# Substitutions in a minibinder for a LysR substrate binding domain

The target is a LysR substrate binding domain from Betaproteobacteria.

Target sequence: MRRIAHFSYRIYGHEGYLKTIRREDWRFVQIAVNTRFSRWFAEQIGEDADISFASNDFAAVKQAVCEQIGIGILPDFAVFPADRLHPVSLNPDAQLPEFAAELFLVMHEDVRRSPSVRAVADYFAEVLEHMSAQ

Starting binder sequence: NNDDIIRRKLLVKPADDDDDDGDGVFGLIQDDPDTTEEEIEELVEENYEDYKKFLKKVKSAKTLEEAKAAAKKELKAVFGEGLLPDEYFN

Predicted structure:
Amino acid sequence: MRRIAHFSYRIYGHEGYLKTIRREDWRFVQIAVNTRFSRWFAEQIGEDADISFASNDFAAVKQAVCEQIGIGILPDFAVFPADRLHPVSLNPDAQLPEFAAELFLVMHEDVRRSPSVRAVADYFAEVLEHMSAQ
Amino acid sequence: NNDDIIRRKLLVKPADDDDDDGDGVFGLIQDDPDTTEEEIEELVEENYEDYKKFLKKVKSAKTLEEAKAAAKKELKAVFGEGLLPDEYFN
């Protein structure tokens, strides 16, 4: 087992949404999966949060945040400067909330002798290196 | 150096030592930084068939391009379609 990538989930809003919508009026875009990070996000926003959109697909969540439908959770590697998304704190006196995540490569020792397994492992590392470089 | 190799002893499934269709697991797991090796082993055990299936798919690749396609599909399954820019997959 090897740690092959690090990234964080953060809570994002589009710059225009943040400029025009007051904090108490924020609506939230929910990621509808049952994972540690999605439960963490639900705890951050609270039971009474106004949910404007929900999807089990992060691409749909990102699109909704970019279209200023609400504030949503995204992995940091999926956010680019051209998106005009900014991390936000739900508690203005607290640090920006962040859910750290790791990606692990699982490989049985016998399988590392396979040329195709080594090629895929190398390809994973190359792709994930691009992710870390941004 | 062997630091980039997953230690086999931690991933060995004791109940399947005599499994004759293949002998291992290969794939990716996402969890938090505080996840222990024991918890990773449990996640692998719970999803053992998925890791065996992915390994078989990778081993059946006849070209580098087929292997990369399988890897690309697996990364998209982990992160979702469209979150990683296509230029990362070259």
């Amino acid at each position: 087992m090897r740690r092959i990538a690090h990234f964080s989930y953060r809570i994002y809003g589009h710059e225009g949404y943040l400029k025009t919508i007051r904090r108490e009026d924020w609506r939230f875009v929910q990621i509808a999966v049952n994972t540690r990070f999605s439960r963490w996000f639900a705890e951050q926003i609270g039971e009474d949060a106004d949910i404007s959109f929900a999807s089990n697909d992060f691409a749909a969540v990102k699109q909704a945040v970019c279209e200023q439908i609400g504030i949503g959770i995204l992995p940091d590697f999926a956010v680019f400067p051209a998106d005009r998304l900014h991390p936000v704190s739900l508690n203005p006196d607290a640090q920006l909330p962040e859910f750290a995540a790791e990606l692990f490569l699982v490989m049985h020792e016998d399988v590392r002798r396979s040329p195709s397994v080594r090629a895929v492992a190398d390809y994973f590392a190359e792709v994930l290196e691009h992710m870390s470089a941004q | 150096n062997n630091d980039d190799i997953i230690r086999r002893k931690l991933l060995v499934k004791p109940a399947d030592d005599d499994d004759d269709d293949g002998d291992g697991v290969f794939g990716l797991i996402q969890d938090d930084p505080d996840t222990t090796e024991e918890e990773i082993e449990e996640l692998v055990e719970e999803n053992y068939e998925d890791y065996k299936k992915f390994l078989k798919k990778v081993k059946s690749a006849k070209t580098l391009e087929e292997a990369k396609a399988a890897a690309k599909k697996e990364l998209k399954a982990v992160f979702g379609e469209g979150l990683l820019p296509d230029e990362y997959f070259n």

Every structure and binding outcome here comes from a computed prediction, not a measurement.

## 1. I6V and G27F

With I6V and G27F, the binder is predicted to hold the target more loosely. Binder position 6 lies in a loop and makes no lasting contact with either side chain. G27, in the binder's strand, forms a backbone hydrogen bond with target V106. F27 loses that bond and only grazes target F104 and L105, while binder V58 loses its hydrogen bond to target S116.

A bulky ring may disturb the strand pairing, though the two substitutions are not tested separately. The starting design remains the template, meaning the best design so far, on which each mutant is built.

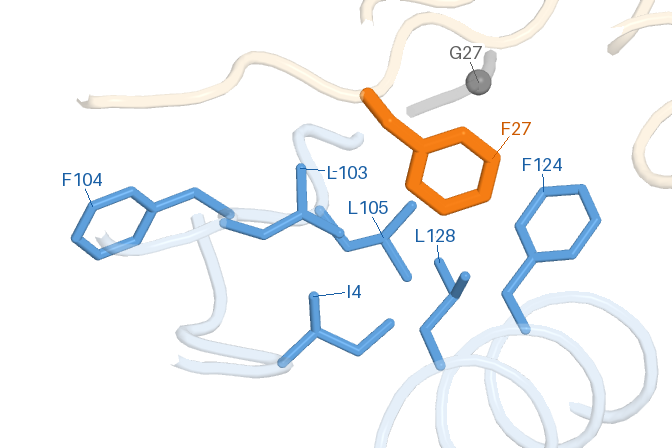
G27F near target F104 and L105, with the old binder overlaid on the new pose, the old side chain gray, the new one orange and target residues blue. In every panel, a dashed line is a polar contact in that particular model; the discussion ignores those that don't recur across predictions.

## 2. K59A and L83K

The prediction for K59A with L83K is that binding stays about level. K59, in the binder's first helix, only brushes target S114, S116 and V117, so alanine has little to lose. Loop residue L83 rests against target F58, P75 and A78, whereas K83 lies against target D57 instead. Binder L84 picks up target F58, which may compensate. Neither substitution is kept.

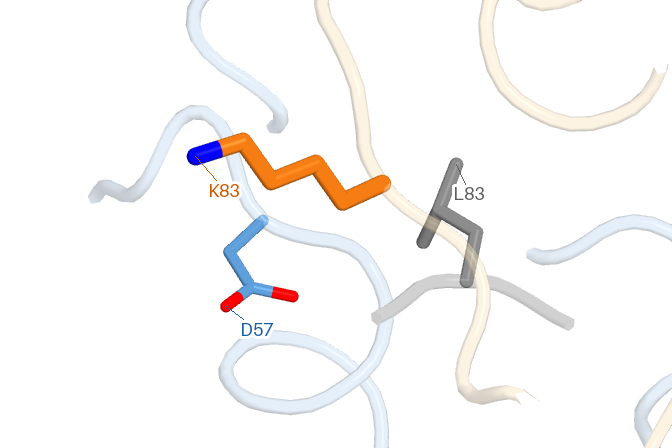
L83K beside target D57, with the old binder overlaid on the new pose.

## 3. A61L

Should the binder carry A61L, its affinity is expected to hold steady. A61 sits in a binder loop with no stable target contact, and leucine reaches just far enough to skim target S116 and V120. Such glancing contact probably buries too little surface to matter. The template is unchanged.

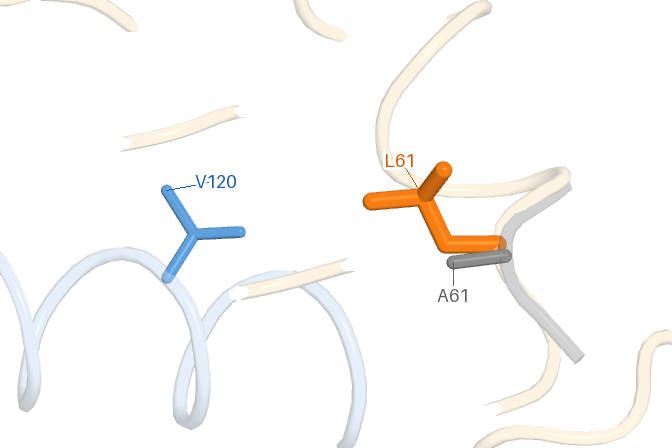
A61L near target V120.

## 4. D32S and L55K

For D32S with L55K, modelled binding is essentially unaltered. D32, just past the binder's strand, forms a salt bridge with target R36 and leans on target F99. Serine gives up both for faint contacts, suggesting that this salt bridge is dispensable. In the first helix, K55 meets target V111 as L55 does, plausibly through the hydrocarbon part of its side chain. The pair is not adopted.

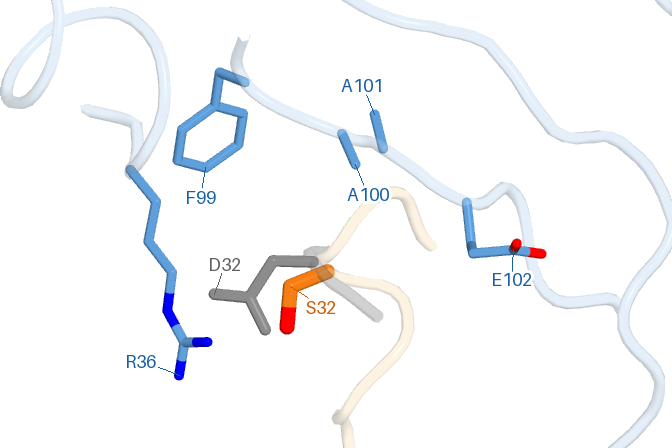
D32S among target R36, F99, A100, A101 and E102.

## 5. D4E and I29L

Together, D4E and I29L have a roughly neutral influence on predicted binding. Binder loop position 4 stays clear of the target. In the strand, L29 keeps the backbone hydrogen bond to target F104 but loses isoleucine's side-chain contacts with F104 and V106. Binder Y51 now reaches V106. The backbone pairing may matter more here than the exact side-chain shape. The template stands.

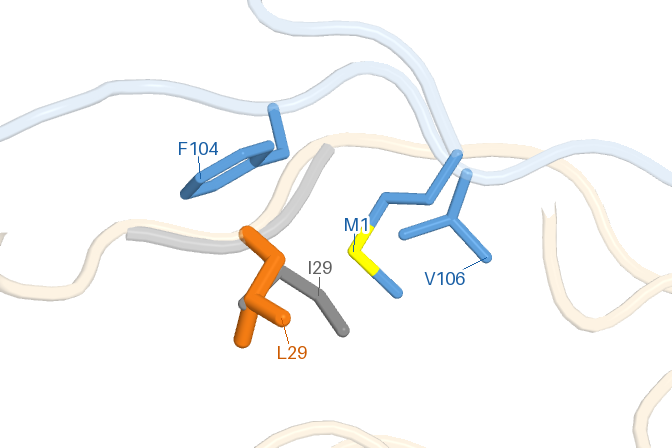
I29L with target M1, F104 and V106.

## 6. V58K

Relative to the template, V58K greatly weakens the predicted association. V58, in the binder's first helix, nestles against target S116, V117 and V120, and its backbone hydrogen-bonds to S116. K58 holds none of these contacts. The whole pose shifts, and binder V25 loses its backbone bond to target H108.

A compact nonpolar side chain suits this largely hydrophobic patch, where a long, charged one probably cannot be buried. The mutant is discarded.

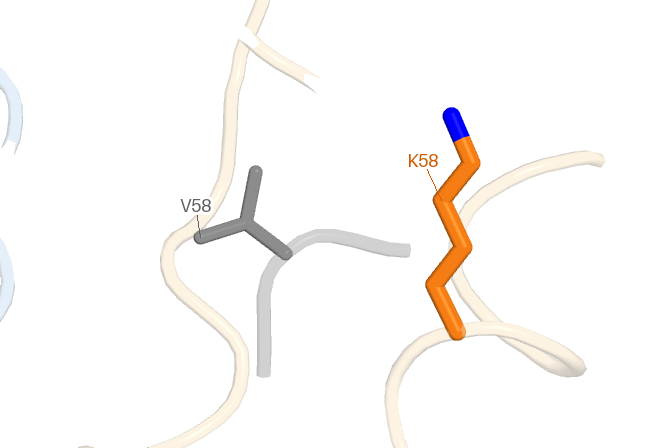
V58K, with the old binder overlaid on the new pose and no target residue near enough to draw.

## 7. E37K and L64V

The mutant with E37K and L64V is predicted to bind much like the template. E37, in the binder's first helix, touches target M1, and lysine lets go of it. L64, in the second helix, only grazes target A119, and valine makes no lasting contact. Both contacts appear peripheral, and neither substitution is carried forward.

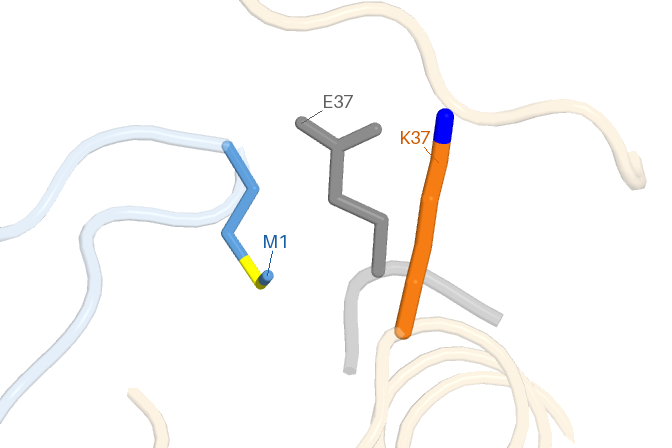
E37K near target M1.

## 8. F79L

For F79L, predicted binding goes up. F79, in the binder's second helix, sits in a hydrophobic cluster of target F7, F77, L103, L128 and M131. Leucine keeps F77, L128 and M131 but no longer reaches the other two. Meanwhile, binder L75 gains target L128, and binder Q30 and P33 gain target A101.

The smaller, more flexible side chain may let its neighbors settle closer, so touching more residues need not mean fitting better. This mutant becomes the template.

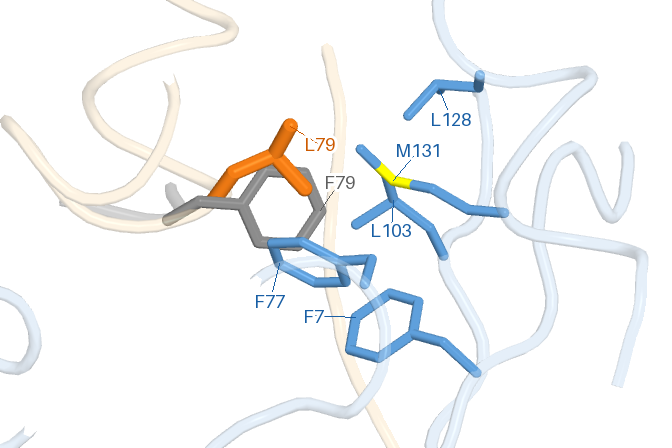
F79L among target F7, F77, L103, L128 and M131.

## 9. V25Q

Should the binder carry V25Q, its affinity is expected to fall. V25 sits in the loop leading into the binder's strand, where it lies against target H108 and forms a backbone hydrogen bond with it. Glutamine preserves both interactions, so the local contacts do not explain the decline. Valine's preference for an extended backbone is one possible reason. The template keeps V25.

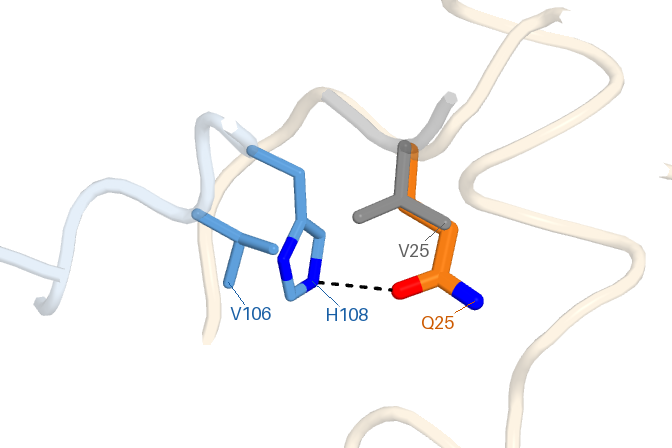
V25Q beside target V106 and H108.

## 10. D20E and F26W

With D20E and F26W, modelled binding is severely impaired. Binder loop position 20 is off the interface with either acid. F26, in the strand, fills a hydrophobic site formed by target L105, M107, V117, V120 and A121. Tryptophan touches all of these plus V111 and F124, but binder F54 loses target V120 and binder I40 loses target F104.

The larger ring may wedge neighboring surfaces apart, although D20E cannot be excluded as a contributor. Both are dropped.

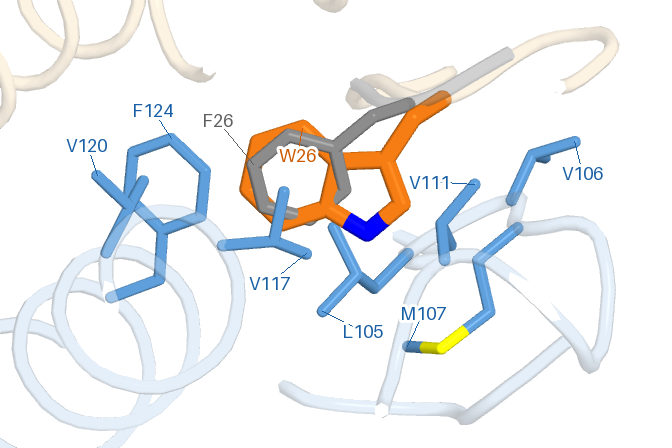
F26W among target L105, M107, V111, V117, V120 and F124.

## 11. A71R

A71R strongly disfavors predicted binding. A71, in the binder's second helix, tucks against target V120, Y123 and F124. Arginine keeps the first two but loses F124. Alanine's methyl group presumably lets the helices approach closely, leaving little room for a long, charged side chain. The template retains alanine.

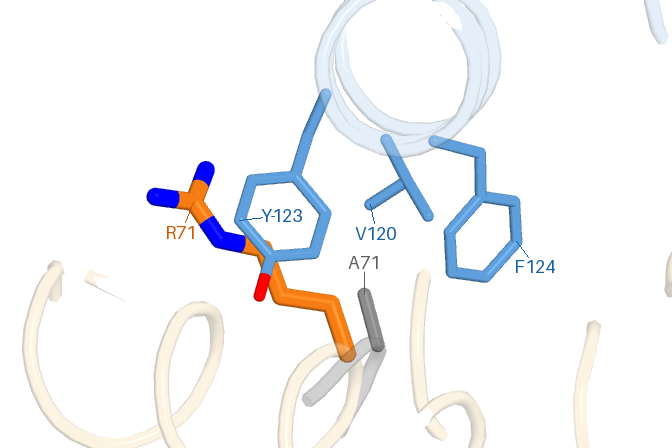
A71R against target V120, Y123 and F124.

## 12. L83E

Relative to the template, L83E weakens the predicted association. Here binder loop residue L83 contacts target F58, K62, P75 and A78. Glutamate stays against F58 and P75 and adds F77, but loses K62 and A78, and binder L79 loses target M131.

Holding a carboxylate against these nonpolar groups is probably costly. The lysine in mutant 2 may have avoided that cost by moving toward target D57. L83E is not kept.

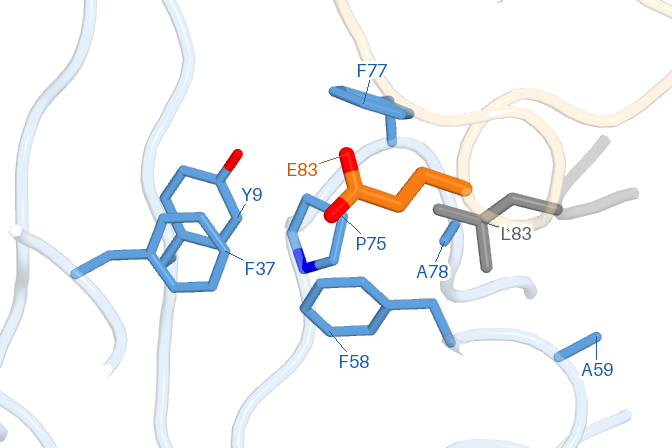
L83E near target F58, P75, F77 and A78.

## 13. A71E

The A71E mutant is predicted to bind far more loosely. Like arginine, glutamate at this binder helix position keeps target V120 and Y123 and loses F124. Binder I29, Q30 and P33 also lose contacts with the target's strand, and a new salt bridge between binder E39 and target R36 does not make up the loss.

Opposite charges give the same outcome, which points to bulk or charge burial, whatever the sign. A71 stays.

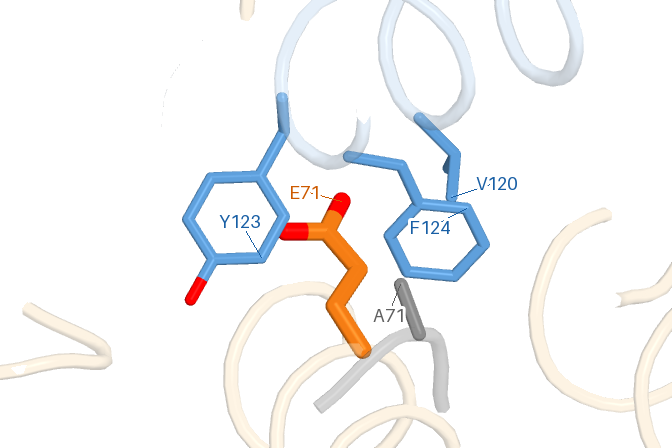
A71E against target V120, Y123 and F124.

## 14. D21E

For D21E, computed binding is about flat. Neither acid at this binder loop position makes a lasting target contact, so the extra methylene has nothing obvious to act on. The template is unchanged.

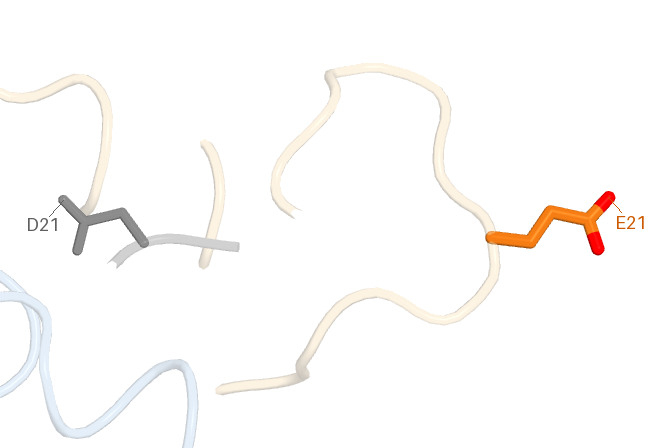
D21E, with the old binder overlaid on the new pose and no target residue close enough to show.

## 15. G24K and D32P

Should the binder carry G24K and D32P, its affinity is expected to rise. These loop positions flank the binder's strand. G24 only brushes target H108 and V111, whereas lysine lies along H108, D110 and V111 and forms a salt bridge with D110. At the other end, proline gives up D32's salt bridge with target R36 but rests against R36 and F99. Binder V25 loses its backbone-to-backbone bond with H108.

Lysine supplies a complementary charge, and proline may stiffen the loop, but their contributions cannot be separated. As in mutant 4, the salt bridge from position 32 seems expendable. Both substitutions enter the template.

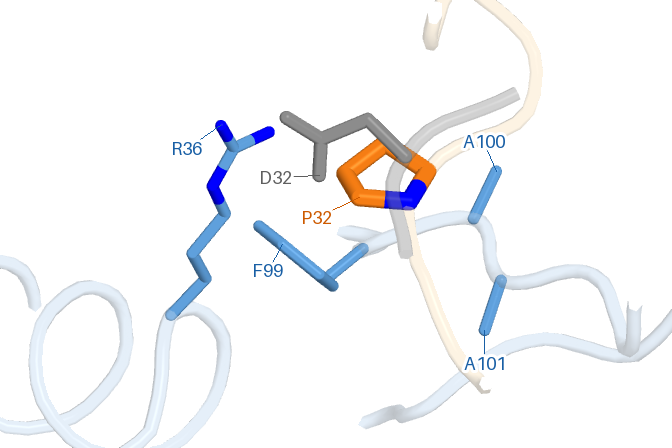
D32P beside target R36, F99, A100 and A101.

## 16. L83I

With L83I, modelled binding is impaired. Isoleucine keeps this binder loop's contacts with target F58, P75 and A78 and adds F77. Binder L79, however, trades target F77 and L128 for F7 and L103. Branching closer to the backbone may disturb the neighboring packing, so hydrophobicity alone seems insufficient here. The template keeps leucine.

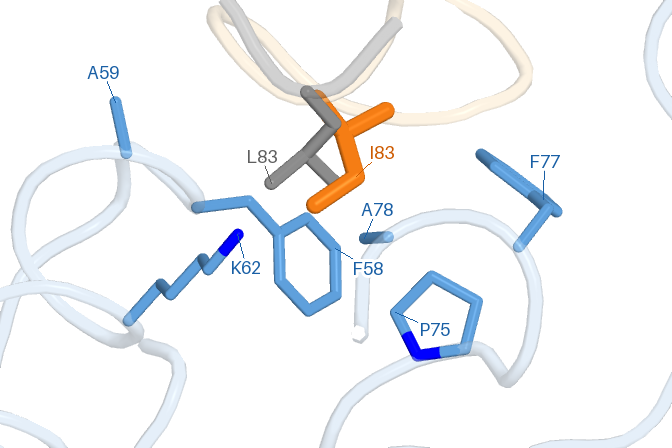
L83I near target F58, P75, F77 and A78.

## 17. L75V

L75V heavily disfavors predicted binding. L75, in the binder's second helix, spans target F124, V127 and L128. Valine reaches only F124, while binder L79 loses target L128 and binder K72 loses target Y123. The shorter side chain probably leaves a gap between the helices, and valine is also less favorable in a helix. The substitution is rejected.

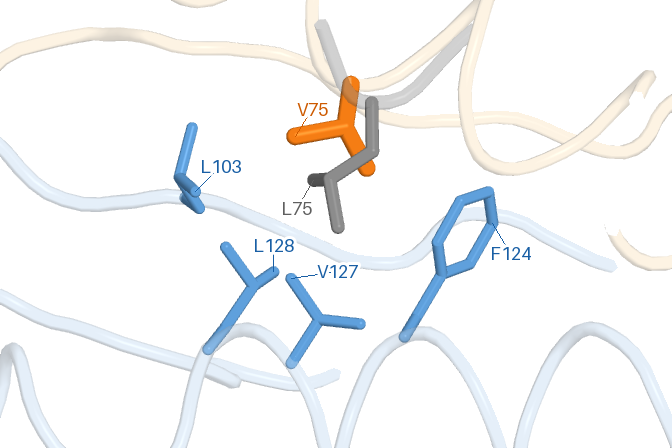
L75V with target L103, F124, V127 and L128.

## 18. I5L

Relative to the template, I5L leaves the predicted association about the same. Position 5 lies in the binder's N-terminal loop, where neither isomer holds a stable target contact. The template stays as it is.

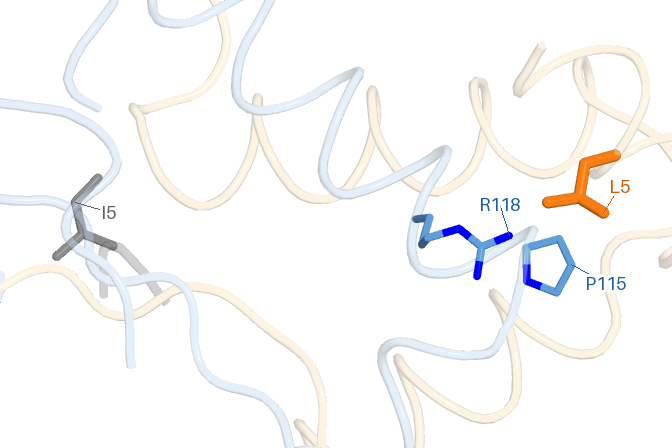
I5L with target P115 and R118, the old binder overlaid on the new pose.

## What the predictions favor

The best design is mutant 15, which carries G24K, D32P and F79L. It is predicted to bind far better than the starting design, and its interface is modelled with confidence.

Final binder sequence: NNDDIIRRKLLVKPADDDDDDGDKVFGLIQDPPDTTEEEIEELVEENYEDYKKFLKKVKSAKTLEEAKAAAKKELKAVLGEGLLPDEYFN

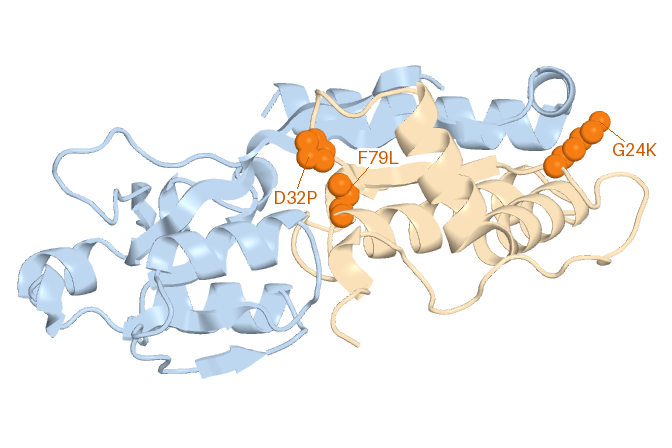
The final complex, with the target pale blue, the binder pale orange and side chains that differ from the start as orange spheres.

The predictions favor a binder strand whose G27, I29 and D31 pair through their backbones with target V106, F104 and E102. Along it, binder F26 fills the site around target L105 and M107, Q30 hydrogen-bonds to target Y9, and D31 forms a salt bridge with target R36. Valine is preferred to glutamine at binder position 25. Binder K24, facing target D110, and P32, against target R36 and F99, are favored as a pair.

The target's helix from S116 to M131 calls for closely fitted nonpolar side chains on the binder: compact valine at 58, tiny alanine at 71, leucine rather than valine at 75, and leucine rather than phenylalanine at 79. At binder position 83, leucine suits target F58, P75 and A78 better than isoleucine or glutamate, although lysine is tolerated alongside K59A.

The predictions argue most strongly against long, charged residues at binder positions 58 and 71 and against shortening L75. Extra bulk at 26 or 27 also looks unfavorable, though each was tried only with a second substitution. Conservative changes at binder loop positions away from the target, such as 5 and 21, offer little predicted gain.